Side-chain swaps in an antibody against a Vibrio HPt domain

The target is an HPt (histidine phosphotransfer) domain-containing protein from Vibrio, and the sequence may cover just one domain of it. The site is mostly helical, mixing hydrophobic side chains with polar and charged ones.

Target sequence: MDEFNLLQNDKIVSLSAQVGEEMMSALLDLFKQELQQYIGQVESIDINSQTREQIARTCHAIKGSAPSFGAILLTEKAAEMDGFYKQQRFSEFDQQCAGLLSILRRTVYKLEQLQQQLR

The binder is an antibody Fv, starting from: VH: QVQLQQSGAEVKKPGESLKISCKGSGYKSRFFFIGWVRQMPGKGLEWMGIILPAYLLTRYSPSFQGQVTISADKSISTAYMQWSSLKASDTAMYYCARHEIYRDSGGGGVHILGLGIWGQGTMVTVSS VL: DIQMTQSPSTLSASVGDRVTITCRASQSIKNNLAWYQQKPGKAPKLLIYQASTLQSGVPSRFSGSESGTEFTLTISSLQPDDFATYYCQQYYKAPYTFGQGTKLEIK

Computed backbone of the complex, before any changes:
């Protein structure tokens, strides 16, 4: 259940058929690079007003890209946190940061496994 | 909002080289393809190929493989098409357009779509 | 390569008419089909994608449907602004081929 919602393999296979394996491998690598950058932004930081704003921008960016790869858990977490930030519900926002980081790391690991399978 | 601006019309002689451009603006993500479409005078639309600018990866229609070169400059979001030696039969309107990647509400859907955003076209005329 | 056979080549109709344009794929493309409108001297405009989903800003008189490998574009009540050439395109697999086009002429 949770692993299926990290990356939906049938969505990845469908996109690969449309664009071809080489293009798909590049798209997966691009997505992985973005998530690794987001991990660095989230894990390095004591939460304050400035760093909270940066994490919120990261959540907004995730909402834009993650759905394209069937990354449902990541999309849902980012949307929830983006909502808390916009509503100024900062305690609830801060409580979700560890969960976001966990889903980011798990998604990167799944992407790495998928890339190995497509080689 | 995403927009594509193409370089201006060209009048060339057979054997000359040419490079036309497609400059994008308003991009919010690197997850897009730029496609190229030819329309010969009075004729229909022909898909020529695509590029993924983030990785400079191209895929050509078999009809155009080896006939043109598609390229891009990642730093300025510009895609290019070039000919090393134009022929009169290259006379056409050339469009660049963006393939959309779309997510259905409710999460999880990944779709490469048809061409949602189009440049205005570059008319190329090749004549003696 | 997937062939897209579009019919008719030319269609004449009156304002208010219901018109239908057909596109047939040479193999299954699932719902990976788009319809475009092109007016003289202009770039094509996306009308419909995923066979039946209306692009934002497109009037609701346009609709698309599918049955197997046959796809239809329907204009329920033709307006003067609908004079144009219409193209289908499959994007199920490269090369993403277009149909030959249908010129819609308003009587």
């Amino acid at each position: 259940m949770d692993e299926f919602n990290l990356l939906q393999n049938d969505k990845i296979v469908s996109l690969s058929a449309q664009v071809g394996e080489e293009m798909m491998s590049a798209l997966l690598d691009l997505f992985k690079q973005e998530l690794q950058q987001y991990i660095g932004q989230v894990e390095s930081i004591d939460i304050n007003s400035q760093t909270r704003e940066q994490i919120a921008r990261t959540c907004h960016a995730i909402k834009g890209s993650a759905p394209s790869f069937g990354a449902i858990l990541l999309t849902e977490k980012a949307a929830e946190m983006d909502g808390f930030y916009k509503q100024q519900r900062f305690s609830e926002f801060d409580q979700q940061c560890a969960g976001l980081l966990s889903i980011l790391r798990r998604t990167v690991y799944k992407l790495e496994q998928l890339q190995q399978q497509l080689r | 909002q995403v927009q594509l601006q193409q370089s201006g019309a060209e009048v060339k002689k057979p054997g000359e080289s040419l490079k036309i451009s497609c400059k994008g603006s308003g991009y919010k993500s690197r997850f897009f393809f730029i496609g190229w479409v030819r329309q010969m005078p009075g004729k229909g639309l022909e898909w020529m190929g695509i590029i993924l600018p983030a990785y400079l990866l191209t895929r050509y229609s078999p009809s155009f493989q080896g006939q043109v070169t598609i390229s891009a400059d990642k730093s300025i979001s510009t895609a290019y098409m070039q000919w090393s030696s134009l022929k009169a039969s290259d006379t056409a309107m050339y469009y660049c357009a963006r393939h959309e990647i779309y997510r259905d509400s409710g999460g999880g859907g990944v779709h490469i779509l048809g061409l949602g955003i189009w440049g205005q076209g570059t008319m190329v005329t090749v004549s003696s | 390569d997937i062939q897209m056979t579009q019919s008719p080549s030319t269609l004449s109709a009156s304002v208010g008419d219901r018109v239908t344009i057909t596109c047939r794929a040479s193999q299954s493309i699932k719902n990976n089909l788009a319809w475009y409108q092109q007016k003289p001297g202009k770039a094509p405009k996306l009308l419909i994608y995923q066979a039946s989903t209306l692009q934002s800003g497109v009037p609701s008189r346009f609709s698309g449907s599918e049955s197997g490998t046959e796809f239809t574009l329907t204009i329920s009540s033709l307006q003067p602004d609908d004079f144009a050439t219409y193209y289908c395109q499959q994007y199920y697999k490269a090369p993403y081929t277009f149909g030959q086009g249908t010129k819609l002429e308003i009587k």

Numbering runs sequentially along each chain, not by an antibody scheme. Binder residues are labelled heavy or light, and their contact partners belong to the target. All structures and binding outcomes here are computed predictions, with no measurements behind them. Each variant is compared with the parent, the best design up to that point.

1. What does heavy L57T+G108F do? Heavy L57 in CDR-H2 packs against target E22 and M23, while heavy G108 in CDR-H3 only grazes Q8, K11, P67, G70 and I72. Prediction: the pair impairs binding, and neither swap is kept. The threonine adds A26 and the phenylalanine reaches I72 and T75, but heavy R30 loses L30, heavy F31 loses S65, and heavy Y55 loses its hydrogen bond to Q33. These losses may outweigh the gains.

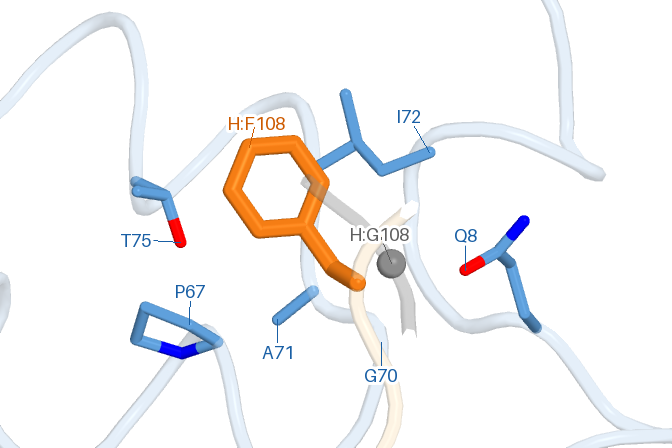
Heavy G108F near target P67, G70, I72 and T75, with the old side chain gray, the new one orange and target residues blue. Throughout, dashed lines are the polar contacts of just the one model drawn; a bond that most other predictions lack is treated as absent in the text.

2. Light Y96 in CDR-L3 hydrogen-bonds to the backbone of target Q18. How does light Y96M fare? Prediction: binding is essentially unchanged, so the parent stays. Methionine cannot donate that bond and only brushes Q18 and V19. New backbone hydrogen bonds from heavy G109 and V110 to target P67 and S68 may compensate.

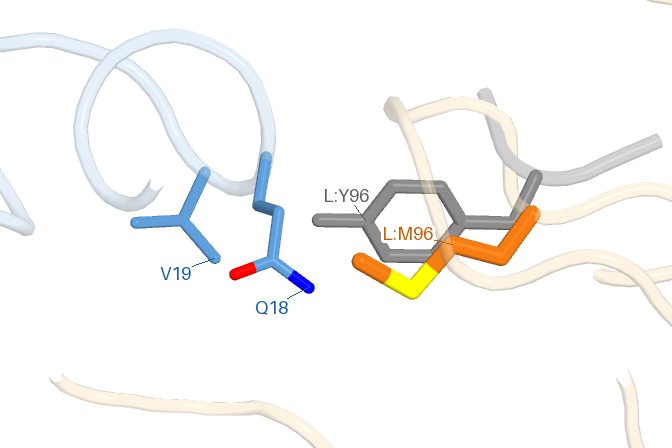
Light Y96M beside target Q18 and V19.

3. Heavy R103 in CDR-H3 rests against target P67. What follows from heavy R103I? Prediction: the variant scores below the parent and is dropped. The pose shifts, leaving the isoleucine just within reach of S68. Heavy F31 loses S65, and heavy V110 loses K11 and F69. A short, branched side chain may support this loop's position less well than a long, flexible one.

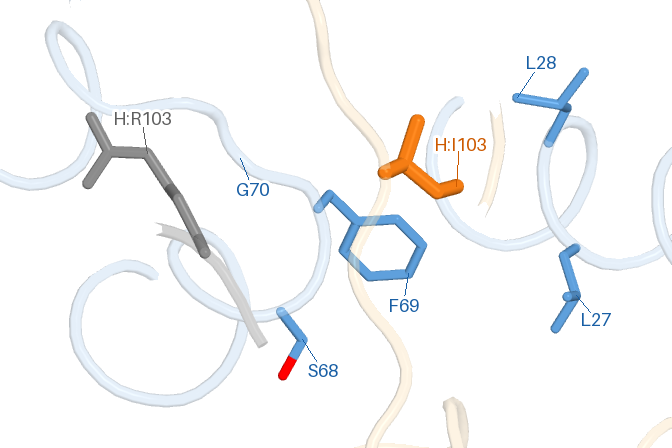
Heavy R103I near target S68, F69 and G70, with the parent laid onto the variant's pose.

4. What about heavy R30Y + light Y96A? Heavy R30 in CDR-H1 lies against target L30, and light Y96 bonds to the Q18 backbone. Prediction: this is expected to be a far weaker binder and is discarded. No reliable pose emerges. Alanine may leave a gap that methionine filled in variant 2, or the new tyrosine may fit poorly, but the effects cannot be separated.

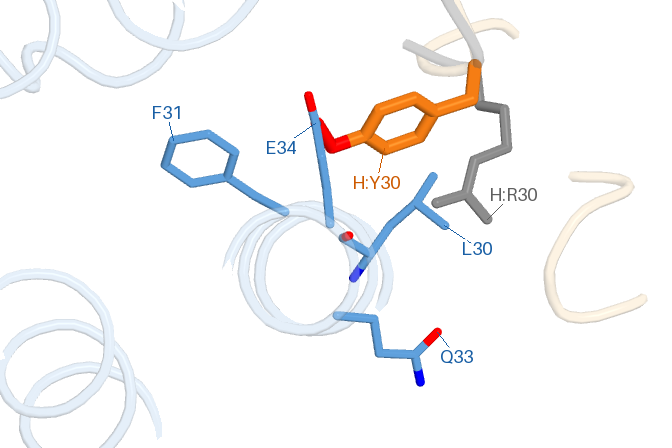
Heavy R30Y with target L30, F31, Q33 and E34.

5. Heavy F33 in CDR-H1 covers target V19, M23 and L27, and heavy A54 in CDR-H2 touches L30. What is the effect of heavy F33N+A54Q? Prediction: binding is greatly reduced, and the parent stands. The complex cannot be modelled with confidence. Both swaps bring polar amides to hydrophobic partners, probably a poor exchange, though either could be responsible.

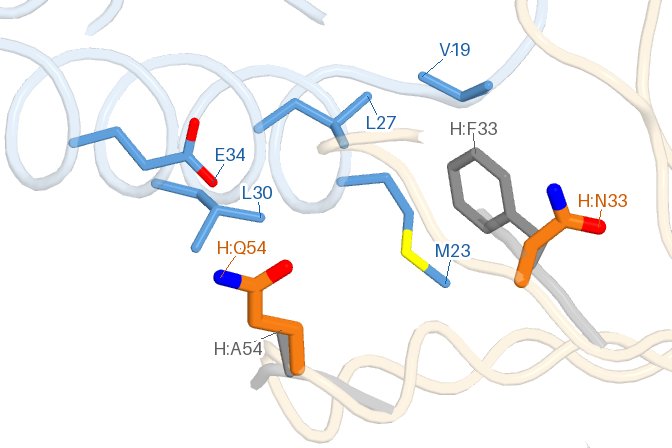
Heavy F33N+A54Q near target V19, M23, L27 and L30, laid onto the parent's pose.

6. Heavy F31 in CDR-H1 sits among target L30, F31, E34, S65 and F69. What does heavy F31Y change? Prediction: it improves binding, and this variant becomes the parent. The ring keeps all those neighbours and gains a hydrogen bond to E34. Tyrosine seems to suit a hydrophobic hollow with an acidic rim, even though heavy Y55 loses its Q33 bond, heavy V110 loses K11 and heavy I112 loses V19.

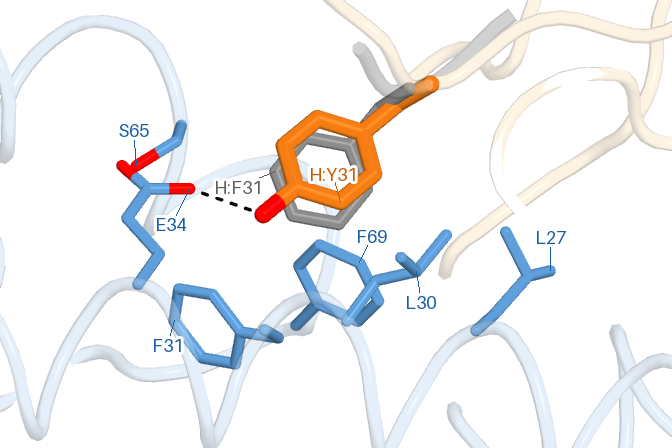
Heavy F31Y among target L30, F31, E34, S65 and F69.

7. How does heavy R30Y+Y55M compare? Heavy R30 now only skims target L30, while heavy Y55 in CDR-H2 packs against A26, D29 and L30 and hydrogen-bonds to D29. Prediction: it is a weaker binder and is set aside. The new tyrosine finds no lasting partner, and the methionine retains only A26. Losing the ring and hydroxyl at heavy position 55 is a plausible cause, although that swap is not tested alone.

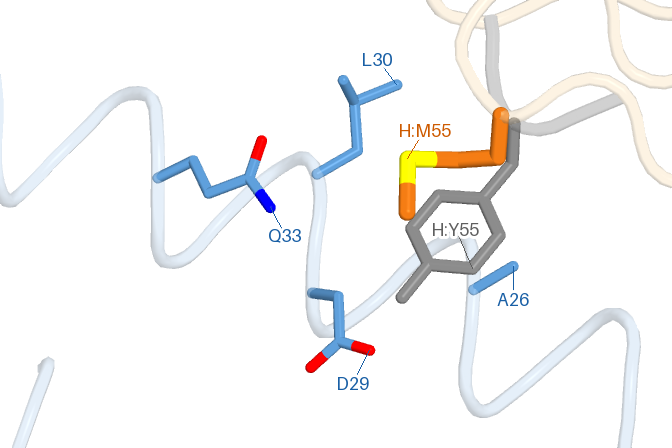
Heavy Y55M beside target A26, D29, L30 and Q33.

8. In CDR-H2, heavy L52 contacts target L27 and L30, and heavy Y55 contacts A26, D29 and L30. What happens with heavy L52P+Y55H? Prediction: the variant scores far below the parent and is not kept. Its placement on the target is uncertain. Proline restricts the backbone and histidine has less reach than tyrosine, so either could unsettle the loop's fit along this helix.

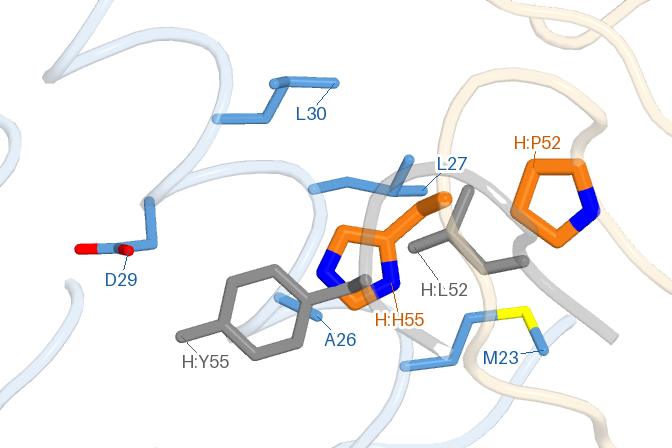
Heavy L52P+Y55H with target A26, L27, D29 and L30.

9. What does heavy R103L+G109Y do in CDR-H3? Heavy R103 makes glancing contact with target P67 and S68, and heavy G109 has no consistent partner. Prediction: binding is reduced, so the parent remains. The leucine packs against P67 and the tyrosine grazes K11. These contacts do not explain the decline; losing arginine's charge or glycine's flexibility might.

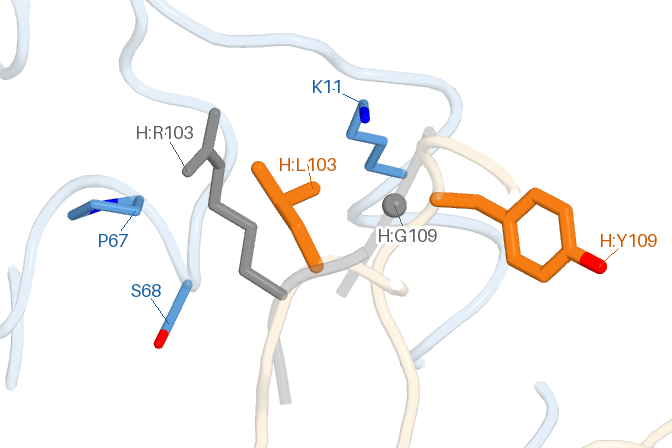
Heavy R103L+G109Y near target K11, P67 and S68.

10. Heavy A54 touches target L30, and heavy T58, also in CDR-H2, lightly meets M23. How does heavy A54V+T58W fare? Prediction: the pair severely impairs binding and is dropped. There is no dependable pose to inspect. Both swaps add bulk, so crowding is plausible. Variant 5 also enlarges heavy A54, but neither variant isolates that change.

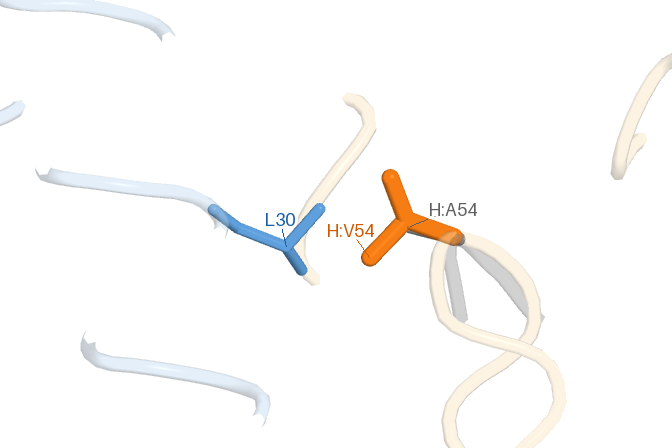
Heavy A54V beside target L30, laid onto the parent's pose.

11. Heavy F32 in CDR-H1 makes no sustained contact with the target. What comes of heavy F32D? Prediction: the variant is a much weaker binder and is discarded. The aspartate has no steady partner either, but neighbouring heavy Y31 loses its packing against target F31 and E34. The phenylalanine probably supports the loop from within, a job poorly suited to a small, charged side chain.

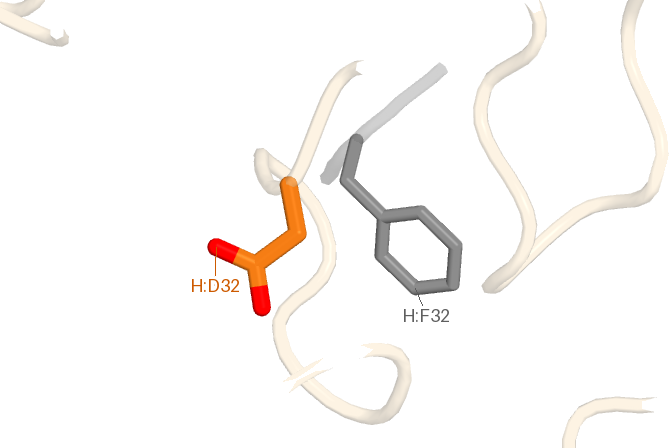
Heavy F32D, with no target residue close enough to be drawn.

12. What does heavy L52P do alone, replacing the leucine that lies against target L27 and L30? Prediction: it scores far below the parent, which is retained. Proline contacts M23 and L27, while heavy A54 loses L30 and heavy Y55 loses D29 altogether. Hydrogen bonds appear from heavy H111 to S14 and light A94 to Q18, apparently without compensating. Proline likely distorts CDR-H2, which could also account for variant 8.

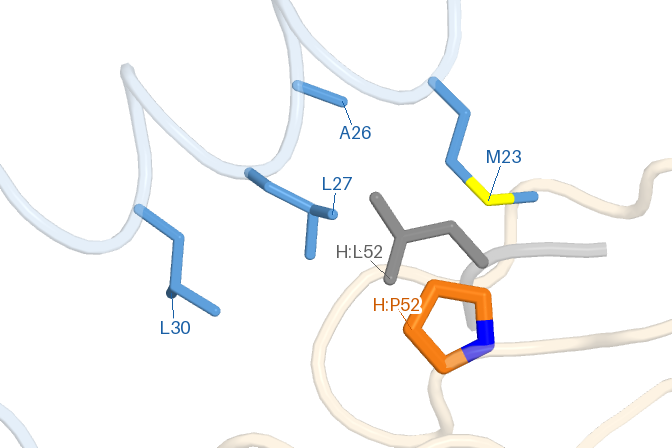
Heavy L52P with target M23, A26, L27 and L30.

13. Heavy R59 in CDR-H2 hydrogen-bonds to the backbone of target V19. What is the result of heavy R59F? Prediction: binding is sharply reduced, and the swap is not kept. No convincing pose is found. Phenylalanine cannot donate a side-chain hydrogen bond, so the backbone carbonyl probably loses a useful partner; the rigid ring may also fit badly.

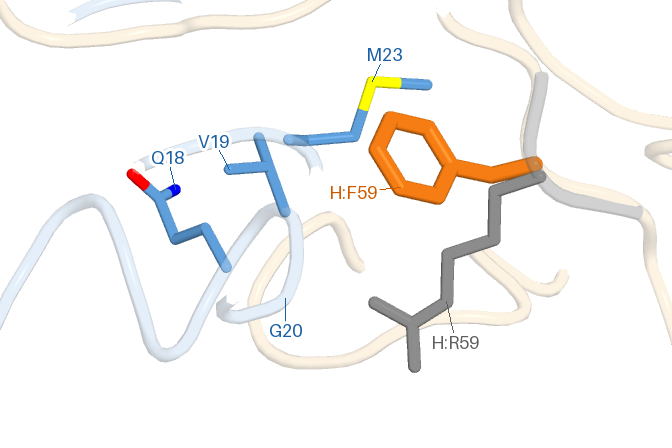
Heavy R59F near target Q18, V19, G20 and M23, laid onto the parent's pose.

14. In CDR-H3, heavy H111 brushes target L15 and Q18, and heavy G114 has no stable contact. What does heavy H111Y+G114A do? Prediction: it scores above the parent and takes its place. The tyrosine packs against K11, L15 and S68 and hydrogen-bonds to the S68 backbone, a fit that suits a large ring with a polar tip. The alanine stays clear of the target but may stiffen the loop, so the credit cannot be divided.

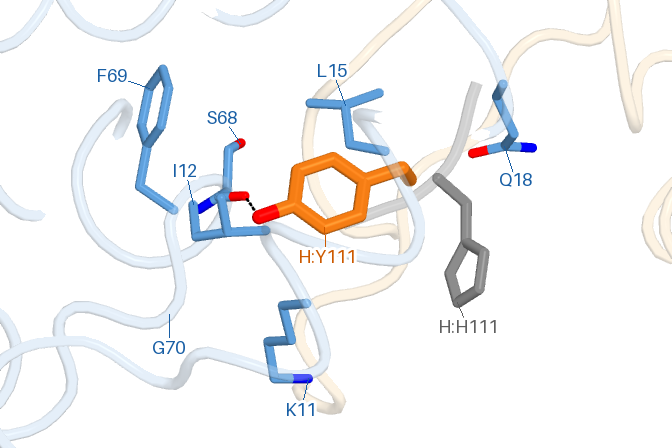
Heavy H111Y among target K11, L15, Q18 and S68.

15. How does heavy R103E+L113D compare? Within CDR-H3, heavy R103 just reaches target S68, and heavy L113 packs against Q18 and V19. Prediction: the pair greatly impairs binding and is set aside. Neither acid holds a target contact. Although heavy I112 and light Y96 gain contacts with Q18, heavy Y111 loses K11 and L15, and heavy Y31 loses F31. Negative charge beside a hydrophobic patch may displace the loop.

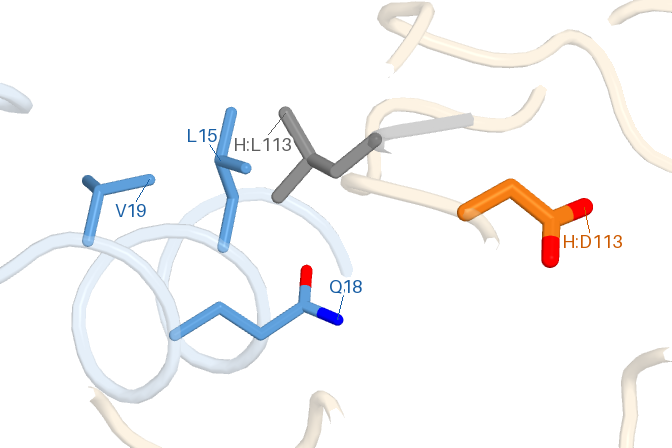
Heavy L113D near target L15, Q18 and V19.

16. Heavy Y31 packs against target L30, F31, E34, S65 and F69 and hydrogen-bonds to E34. What does reverting it with heavy Y31F do in the current parent? Prediction: the result is a far weaker binder, so tyrosine stays. Phenylalanine keeps most of the packing but loses S65 and the E34 bond. Together with variant 6, this points to the hydroxyl as the valuable feature.

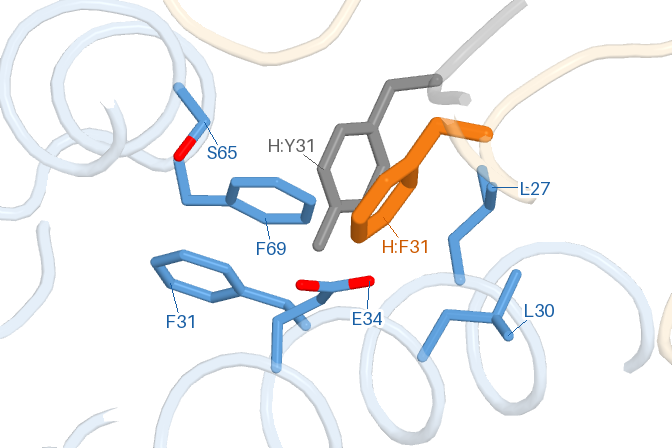
Heavy Y31F among target L30, F31, E34, S65 and F69.

17. What follows from heavy I101L+Y111N in CDR-H3? Heavy I101 grazes target L27 and S68, while heavy Y111 packs against K11, L15 and S68 and bonds to the S68 backbone. Prediction: binding is reduced, and the parent is kept. The leucine packs against L15 and L27, and heavy Y55 regains its Q33 bond. Asparagine preserves the S68 bond but none of the ring's packing, suggesting that the bond alone is insufficient, though the leucine may also contribute.

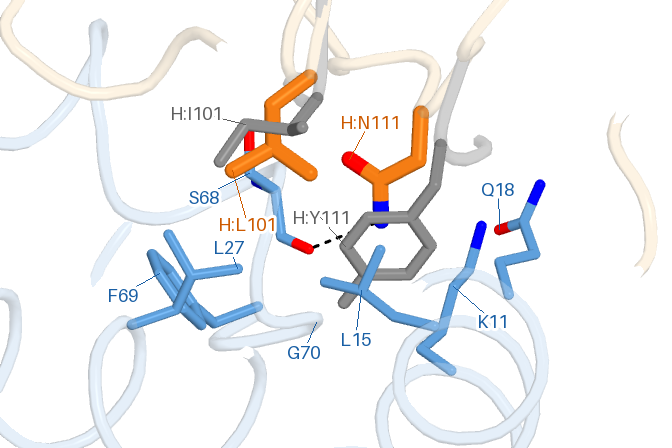
Heavy I101L+Y111N with target K11, L15, L27 and S68.

The best design overall is variant 14, carrying heavy F31Y+H111Y+G114A. It is expected to be a far stronger binder than the starting antibody, with a moderately confident modelled interface.

Final sequence: VH: QVQLQQSGAEVKKPGESLKISCKGSGYKSRYFFIGWVRQMPGKGLEWMGIILPAYLLTRYSPSFQGQVTISADKSISTAYMQWSSLKASDTAMYYCARHEIYRDSGGGGVYILALGIWGQGTMVTVSS VL: DIQMTQSPSTLSASVGDRVTITCRASQSIKNNLAWYQQKPGKAPKLLIYQASTLQSGVPSRFSGSESGTEFTLTISSLQPDDFATYYCQQYYKAPYTFGQGTKLEIK

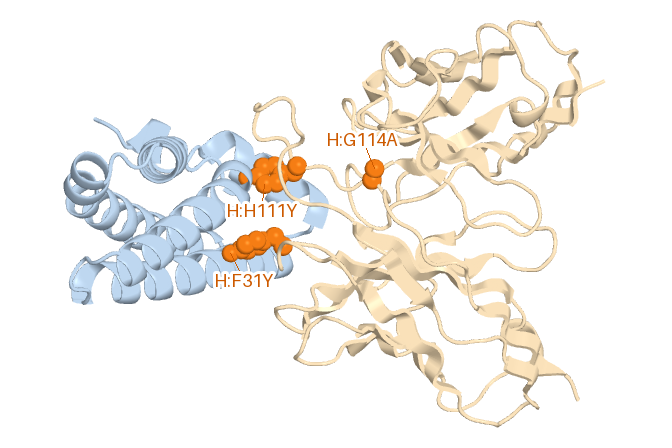
The final complex, with the target pale blue, the binder pale orange and side chains that differ from the start as orange spheres.

For this target, the predictions favor hydrophobic packing with hydrogen bonds at its edges. The clearest preference is tyrosine at heavy 31, with its ring against target L30, F31 and F69 and its hydroxyl at E34. With less isolated evidence, they also favor tyrosine at heavy 111, facing K11, L15 and S68, and at heavy 55, facing A26, D29 and L30.

Nonpolar side chains at heavy 33, 50, 52, 54, 57 and 113 cover target V19, M23, A26, L27 and L30, with heavy 54 probably best kept small. Heavy R59 supplies a donor to the V19 backbone. Light Y91 and Y96 bond to Q18, although methionine is tolerated at light 96.

The predictions disfavor proline at heavy 52, phenylalanine at heavy 59, isoleucine at heavy 103, and aspartate in place of heavy F32, which seems to matter without touching the target. Paired swaps also caution against polar or acidic replacements over the hydrophobic patch and against added bulk in CDR-H2.